Substitutions in a nanobody against a helix-turn-helix DNA binding domain protein

Target, a helix-turn-helix DNA binding domain protein: MADQITTARRQIRVGDLAAEGYRPHDIARQVGCSLRTVHTDLDAMGFELPTRHHQACGTTNGYRHHHKLGEKPCDACRNAKRKARGR

Starting nanobody, numbered sequentially along the chain: QVQLQESGGGLEQPGGSLRLSCATSGVTRSFRRVGWYRQAPGKQRELVATFVGGYNIYYADFVEGRFTISRDNAKNTVYLQMNGLRPEDTAVYYCHAMLFDRRSYTGNSYWGQGTQVTVSS

Co-folded model of the target and the binder:
Amino acid sequence: MADQITTARRQIRVGDLAAEGYRPHDIARQVGCSLRTVHTDLDAMGFELPTRHHQACGTTNGYRHHHKLGEKPCDACRNAKRKARGR
Amino acid sequence: QVQLQESGGGLEQPGGSLRLSCATSGVTRSFRRVGWYRQAPGKQRELVATFVGGYNIYYADFVEGRFTISRDNAKNTVYLQMNGLRPEDTAVYYCHAMLFDRRSYTGNSYWGQGTQVTVSS
Repeated sequence: MADQITTARRQIRVGDLAAEGYRPHDIARQVGCSLRTVHTDLDAMGFELPTRHHQACGTTNGYRHHHKLGEKPCDACRNAKRKARGR
Repeated sequence: QVQLQESGGGLEQPGGSLRLSCATSGVTRSFRRVGWYRQAPGKQRELVATFVGGYNIYYADFVEGRFTISRDNAKNTVYLQMNGLRPEDTAVYYCHAMLFDRRSYTGNSYWGQGTQVTVSS
């Protein structure tokens, strides 16, 4: 009960900030939650998040960067993770 | 075009009940954030109750268990059942919904015109 009320209050604030144009990383800082939590909240409310290509794509560090942004890793990053694991 | 239309407001005695309805149209999918705000004369608009995401419901503290939000997705309608009405509940009640614009990474708010609820002894 209390946990659900706290979650709903957070999701309201996340949604309001997204509607004002704040990016997920800034939303996480303002709300005081993880970036993953912001993306989960936005997905629950029907937001779709763009995937950005970045300099670290195709590396295990790039895999972590996608995760830090709360987005699915691109194919290059997924292949890098799989290759490192198969060693 | 998204349209929200409230109905069900009116005059009640303290302790009475009203059921507000919000008919949604212009979009073929269910709103994941949709609910009720209210604004009394000279006061700030305040959130009363809302669905948030697919599974969570928020109620403001002042509701104190007296109001229940519900929905009928087949009718694209959201309800607010208001019991134990008090004079302090007198306000215009607005339906509010939010949709996300995928290209701009922003949400858009949509508001109904409001329905008056008056509670007087």

All structures and changes in binding were computed predictions, not measurements.

After Arg102→Lys/Ser109→His, the binder showed a predicted gain in affinity over the starting design. In CDR3, lysine preserved the salt bridge to target Glu48, while His109 came to graze target Asp16 and Ala19. Other contacts were both gained and lost, leaving the cause unclear. This candidate became the current lead.

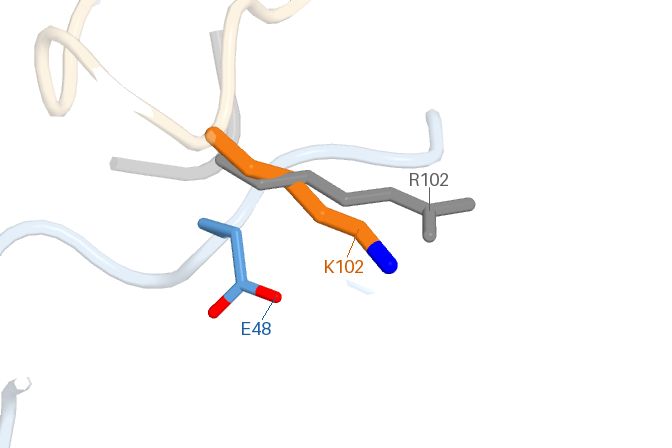
Arg102→Lys beside target Glu48, with the old side chain gray, the new one orange and target residues blue. In every panel, a dashed line is a polar contact in that particular model; the text counts only contacts that most of the models share.

Val52→Ile/Ser104→Gly was predicted to leave the binder binding less tightly than the current lead. Val52 in CDR2 had rested against target Ala8, Gln11, Ile12 and Met45, whereas Ser104 had no stable contact. The candidate could not be placed reliably, so the loss went unexplained.

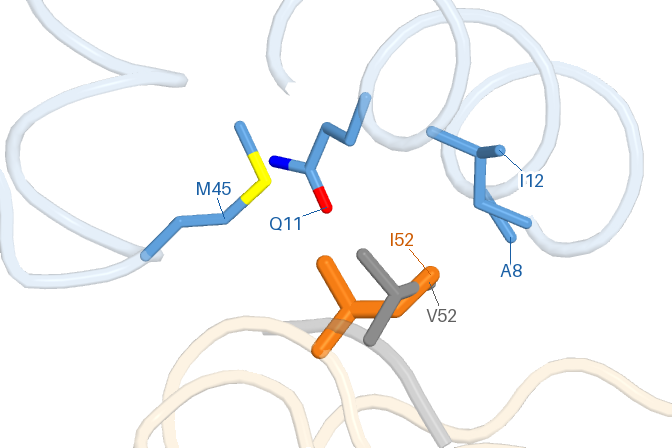
Val52→Ile with target Ala8, Gln11, Ile12 and Met45.

The computed outcome for Arg33→Ser/Gly53→Arg/Tyr105→Arg was a large loss, with no dependable model of the complex. Serine removed the CDR1 salt bridge to target Asp16. Arginines replaced a glycine close to target Ala44 and Met45 and a ring lying against target Pro50. Any of these could have been responsible.

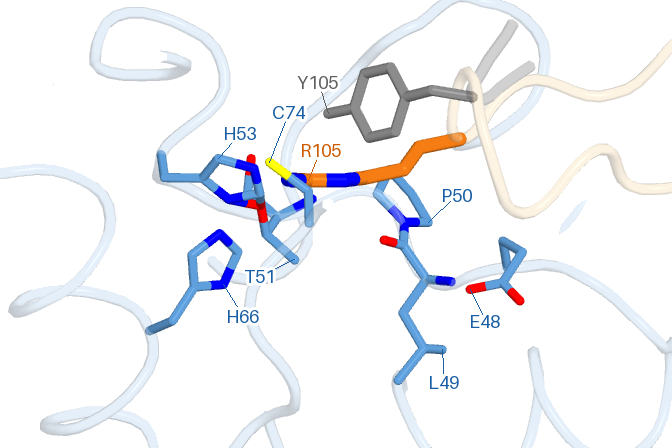
Tyr105→Arg, overlaid on the earlier pose, near target Glu48, Pro50 and Thr51.

Arg32→Ala/Met98→Leu/Ser104→Gly was modelled as affinity-enhancing and became the current lead. Ala32 gave up a hydrogen bond to the backbone of target Ala44 but still met Met45. Leu98 lay against target Gly15, where methionine had contacted Phe47, and Gly104 brushed the target's Phe47–Pro50 loop. Binder Phe100 also reached Gly15, and binder Gly107 formed a backbone hydrogen bond with target Ala19. CDR3 may have settled closer to the helix, although no single substitution could be credited.

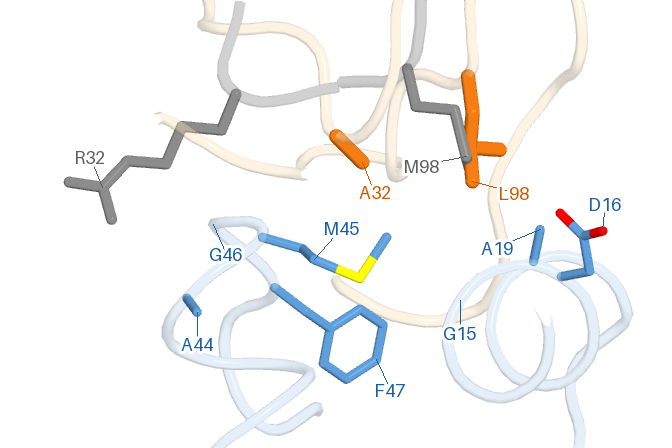
Met98→Leu and Arg32→Ala with target Gly15, Ala44, Met45 and Phe47.

With Val52→Ile/Arg103→Gly, binding appeared enhanced in the prediction, and both were carried forward. Ile52 retained target Gln11, Ile12 and Met45 and recovered Ala8, a contact the previous lead had lost. Its extra carbon plausibly filled this largely nonpolar patch better, while position 103 remained peripheral. Ile52 and Gly104 had fared worse together earlier, so their effect apparently depended on the surrounding sequence.

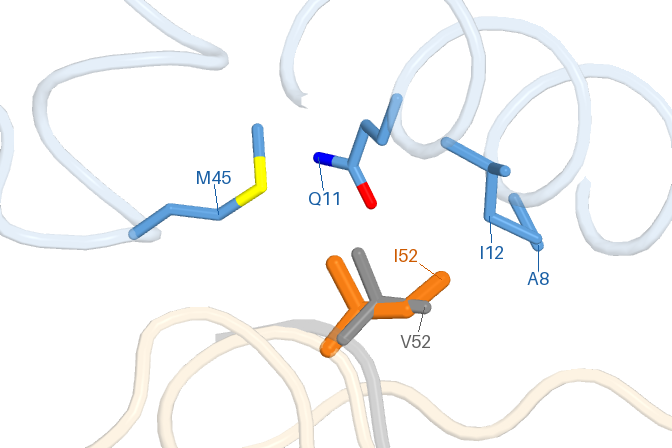
Val52→Ile among target Ala8, Gln11, Ile12 and Met45.

After Tyr105→Asp/Gly107→Tyr, predicted affinity fell far below that of the current lead. Asp105 stayed against target Pro50 and hydrogen-bonded to the Thr51 backbone. Tyr107 contacted target Ala19, Phe47 and Glu48 but lacked glycine's backbone bond to Ala19. The binder shifted, and its Phe100 left target Gly15 and Ala18, suggesting that the new contacts came at the expense of a close fit to the helix.

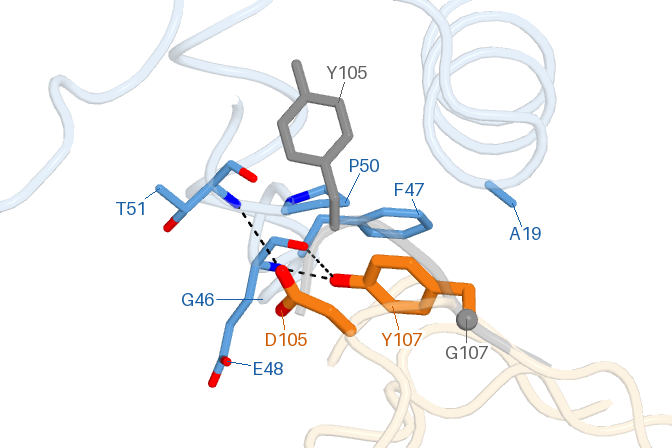
Tyr105→Asp and Gly107→Tyr near target Ala19, Phe47, Glu48, Pro50 and Thr51.

According to the prediction, Tyr55→Asn/Leu98→Phe/Tyr105→Ile left the binder binding much less tightly. Position 55 made no stable contact either way, and Phe98 added target Ala19 to its contact with Gly15. However, Ile105 no longer rested on target Pro50, and binder Gly107 lost its bond to Ala19. Aromatic rings stack well on proline, which a branched aliphatic side chain may have been unable to reproduce.

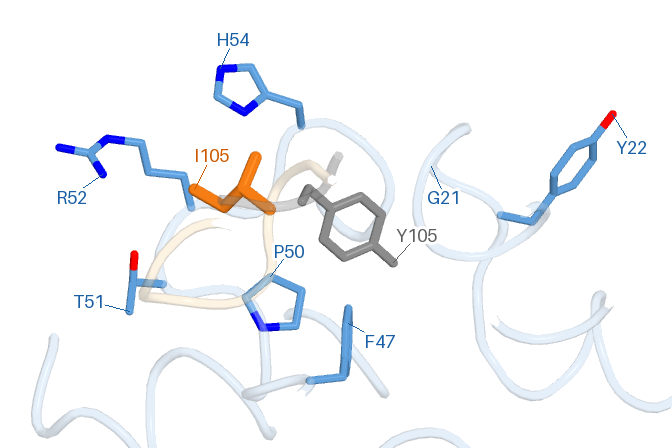
Tyr105→Ile near target Phe47 and Pro50.

For Thr28→Leu/Tyr55→Arg, the computed result against the current lead was essentially a tie. Neither position, in CDR1 and CDR2 respectively, engaged the target steadily before or after, which probably explained the tolerance. The lead was retained.

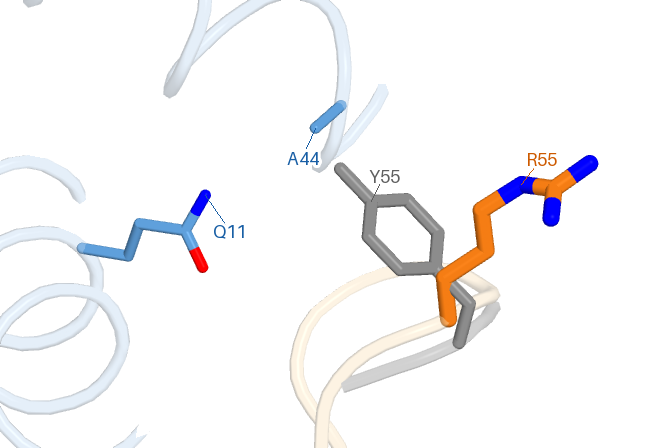
Tyr55→Arg with target Gln11 and Ala44.

Tyr58→Arg/Phe100→Ile/Tyr105→Gln was predicted to reduce affinity sharply, and its placement was uncertain. It removed aromatic rings across the interface: Tyr58 in CDR2 had covered target Ala8, Arg9 and Ile12, Phe100 had nestled among target Gly15, Ala18, Ala19, Met45 and Phe47, and Tyr105 had met target Pro50. Their contributions could not be separated.

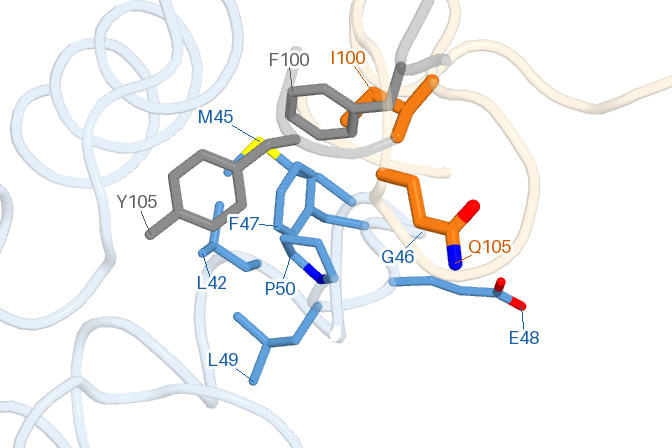
Phe100→Ile and Tyr105→Gln, overlaid on the earlier pose, near target Met45, Phe47 and Pro50.

In the presence of Gly53→Val/Tyr58→Arg/Phe100→Leu, modelled binding was greatly diminished, again without a reliable arrangement. Valine added bulk near target Ala44 and Met45, and leucine offered less surface than the Phe100 ring. Arg58 would also have brought a positive charge beside target Arg9, possibly causing repulsion.

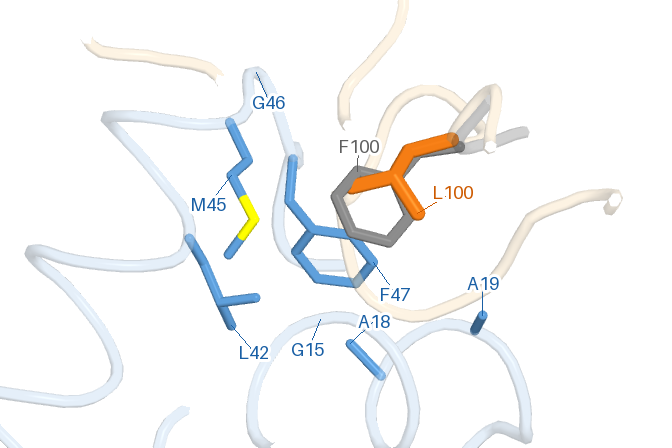
Phe100→Leu, overlaid on the earlier pose, with target Gly15, Ala18, Ala19, Met45 and Phe47.

Following Asn56→Asp/Phe100→Leu, the binder showed a large predicted loss in affinity. In CDR2, Asp56 lost the hydrogen bond to target Gln11, perhaps because aspartate lacks asparagine's donor group. Leu100 kept target Ala19 and Phe47 but no longer reached Gly15, Ala18 or Met45. Either change could have mattered.

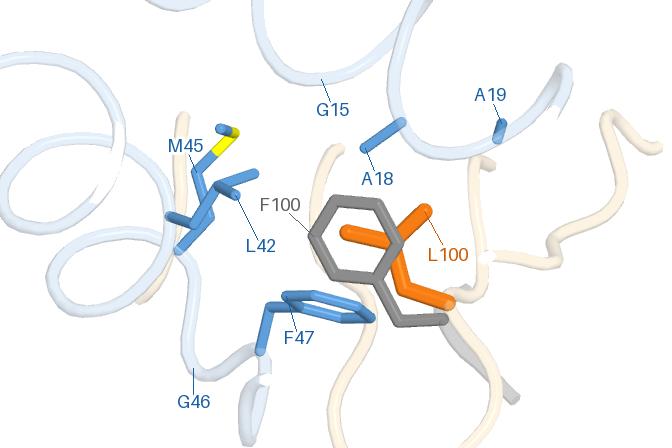
Phe100→Leu with target Gly15, Ala18, Ala19, Met45 and Phe47.

Tyr58→Gln/Gly104→Gln was expected to leave the binder holding the target far more weakly. Gln58 still touched target Ala8, Arg9 and Ile12, and Gln104 only skimmed target Phe47 and Pro50. The contacts did not explain the loss, although a flexible amide may cover that helix less effectively than a ring.

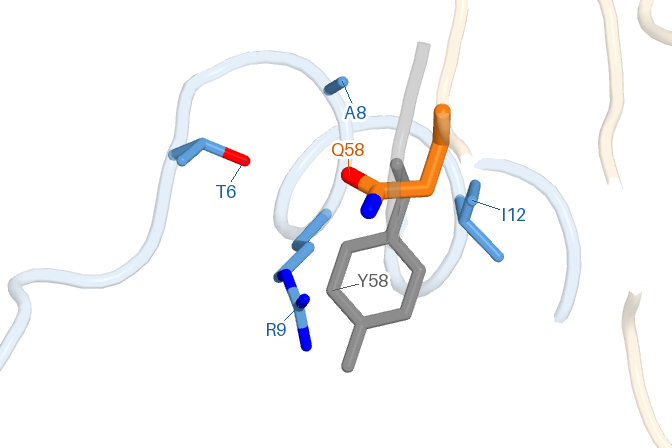
Tyr58→Gln with target Ala8, Arg9 and Ile12.

The predicted outcome for Tyr55→Trp/Tyr58→Glu was a loss relative to the current lead. Trp55 stayed out of stable contact. Glu58 kept target Ala8 and Ile12 and formed a salt bridge with Arg9, but charge pairing apparently did not make up for the missing aromatic surface.

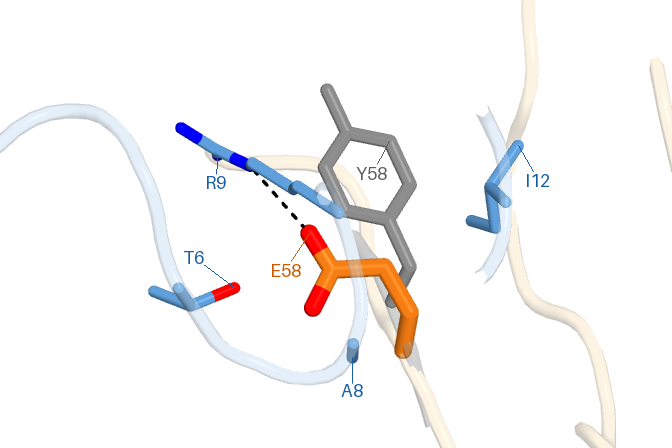
Tyr58→Glu with target Ala8, Arg9 and Ile12.

Phe100→His/Gly103→Arg was computed to be roughly affinity-neutral and was not adopted. His100 kept target Phe47 and exchanged its other nonpolar contacts for packing on Gly46 and hydrogen bonds to the backbone of Met45 and Gly46. Binder Leu98 gained target Ala19 and Phe47, while Arg103 only grazed target Glu48. A polar ring thus seemed able to compensate for the lost packing.

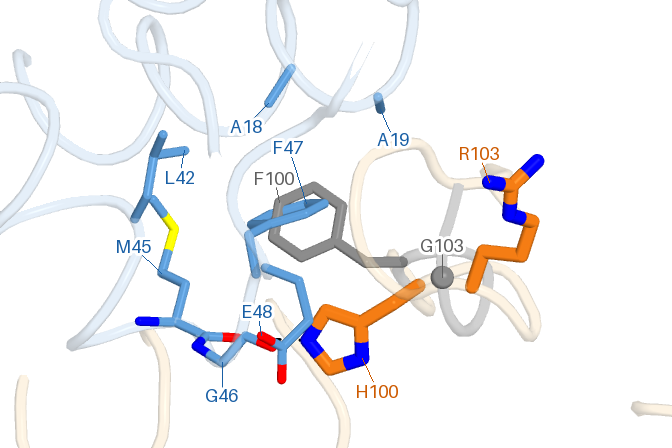
Phe100→His and Gly103→Arg near target Met45, Gly46, Phe47 and Glu48.

With Ile52→Ser/Thr106→Tyr, binding appeared much weaker in the model. Ser52 hydrogen-bonded to target Gln11 but gave up isoleucine's packing there and against Ala8, Ile12 and Met45. Tyr106 in CDR3, like threonine, merely brushed target Ala18, Ala19 and Gly21. The uncovered nonpolar patch was the likelier cause.

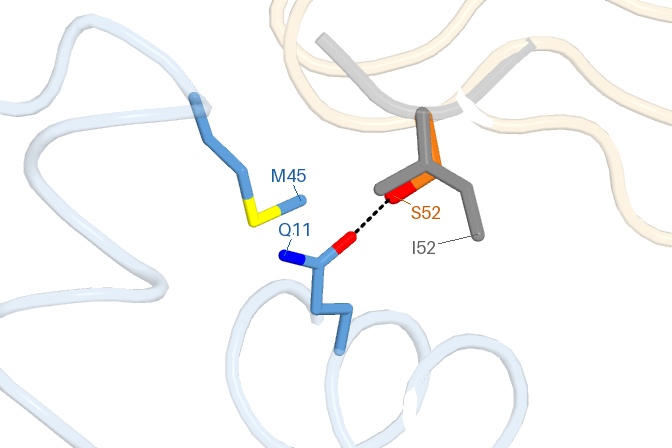
Ile52→Ser with target Gln11 and Met45.

After Asn56→Trp/Tyr58→His, predicted affinity dropped steeply, and the complex could not be modelled with confidence. Tryptophan replaced the small amide bonded to target Gln11, and histidine put a smaller, more polar ring where tyrosine had covered target Ile12. Both might have disturbed the fit of CDR2.

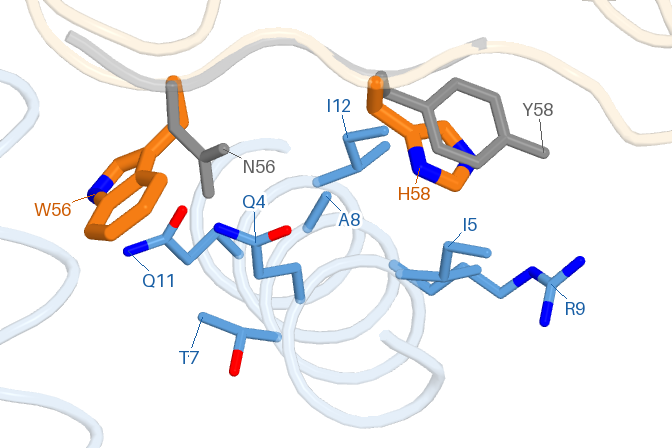
Asn56→Trp and Tyr58→His, overlaid on the earlier pose, with target Ala8, Arg9, Gln11 and Ile12.

By prediction, Ile52→Phe/Tyr105→Glu left the binder binding far less tightly, with no trustworthy placement. Phenylalanine may have been too large for the space between target Ile12 and Met45, and glutamate removed the ring from target Pro50.

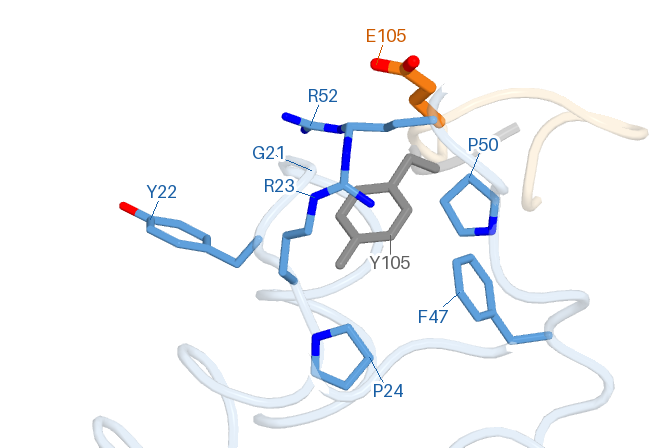
Tyr105→Glu near target Arg23, Phe47 and Pro50.

The computed result for Ile52→Tyr/Gly54→Leu/Thr106→Val was a large loss, and the binding geometry was unresolved. Tyrosine again put a bulky ring into the site isoleucine had filled, while leucine enlarged a CDR2 glycine near target Ala44. Crowding was plausible. Valine was similar in size to Thr106, which had made only glancing contact.

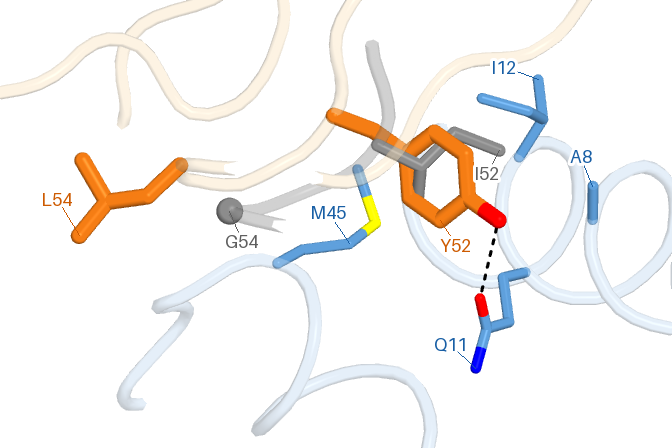
Ile52→Tyr and Gly54→Leu with target Ala8, Gln11, Ile12 and Met45.

Tyr55→Arg/Asp101→Tyr/Thr106→Gly was predicted to enhance affinity and replaced the current lead. Neither Arg55 nor Tyr101 contacted the target steadily, but Gly106 formed a backbone hydrogen bond with target Ala18. Binder Leu98, Phe100 and Tyr105 gained target Ala19, Leu42 and Phe47, respectively. Removing the threonine side chain may have let CDR3 approach more closely, although this substitution was not tested alone.

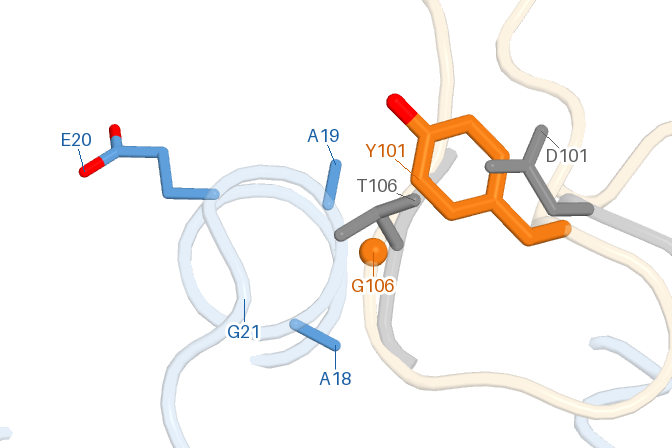
Thr106→Gly and Asp101→Tyr with target Ala18, Ala19, Glu20 and Gly21.

This last candidate was the best overall, with a confidently modelled interface and predicted binding far stronger than that of the starting design. It carried Arg32→Ala/Val52→Ile/Tyr55→Arg/Met98→Leu/Asp101→Tyr/Arg102→Lys/Arg103→Gly/Ser104→Gly/Thr106→Gly/Ser109→His.

Final nanobody: QVQLQESGGGLEQPGGSLRLSCATSGVTRSFARVGWYRQAPGKQRELVATFIGGRNIYYADFVEGRFTISRDNAKNTVYLQMNGLRPEDTAVYYCHALLFYKGGYGGNHYWGQGTQVTVSS

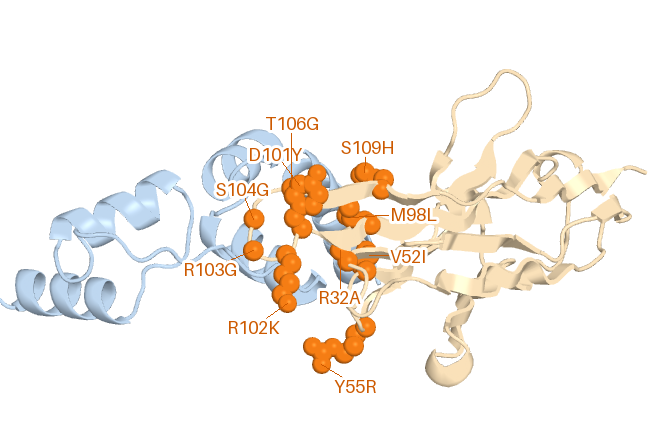
The final complex, with the target pale blue, the binder pale orange and side chains differing from the start as orange spheres.

Overall, the predictions favored close nonpolar packing on the target helix running from Ala8 to Ala19. Around target Ile12, they preferred a medium-sized branched residue at binder position 52 and tyrosine at 58, supported by framework Leu47. Polar contacts flanked this patch, pairing binder Arg33 with target Asp16, binder Asp61 with target Arg9, and binder Asn56 with target Gln11. In CDR3, the models favored leucine at 98, a ring at 100 beside target Phe47 (phenylalanine, with histidine tolerated), tyrosine at 105 against target Pro50, and glycines at 106 and 107, whose backbones bonded to target Ala18 and Ala19.

The predictions disfavored candidates with serine or an aromatic residue at binder position 52, larger residues at 53, 54 or 107, an aliphatic residue at 100, or any tested replacement of Arg33, Asn56, Tyr58 or Tyr105. Because substitutions were always combined, these individual preferences remained inferences. A new hydrogen bond or salt bridge generally did not improve predicted binding when it came at the cost of well-fitted packing.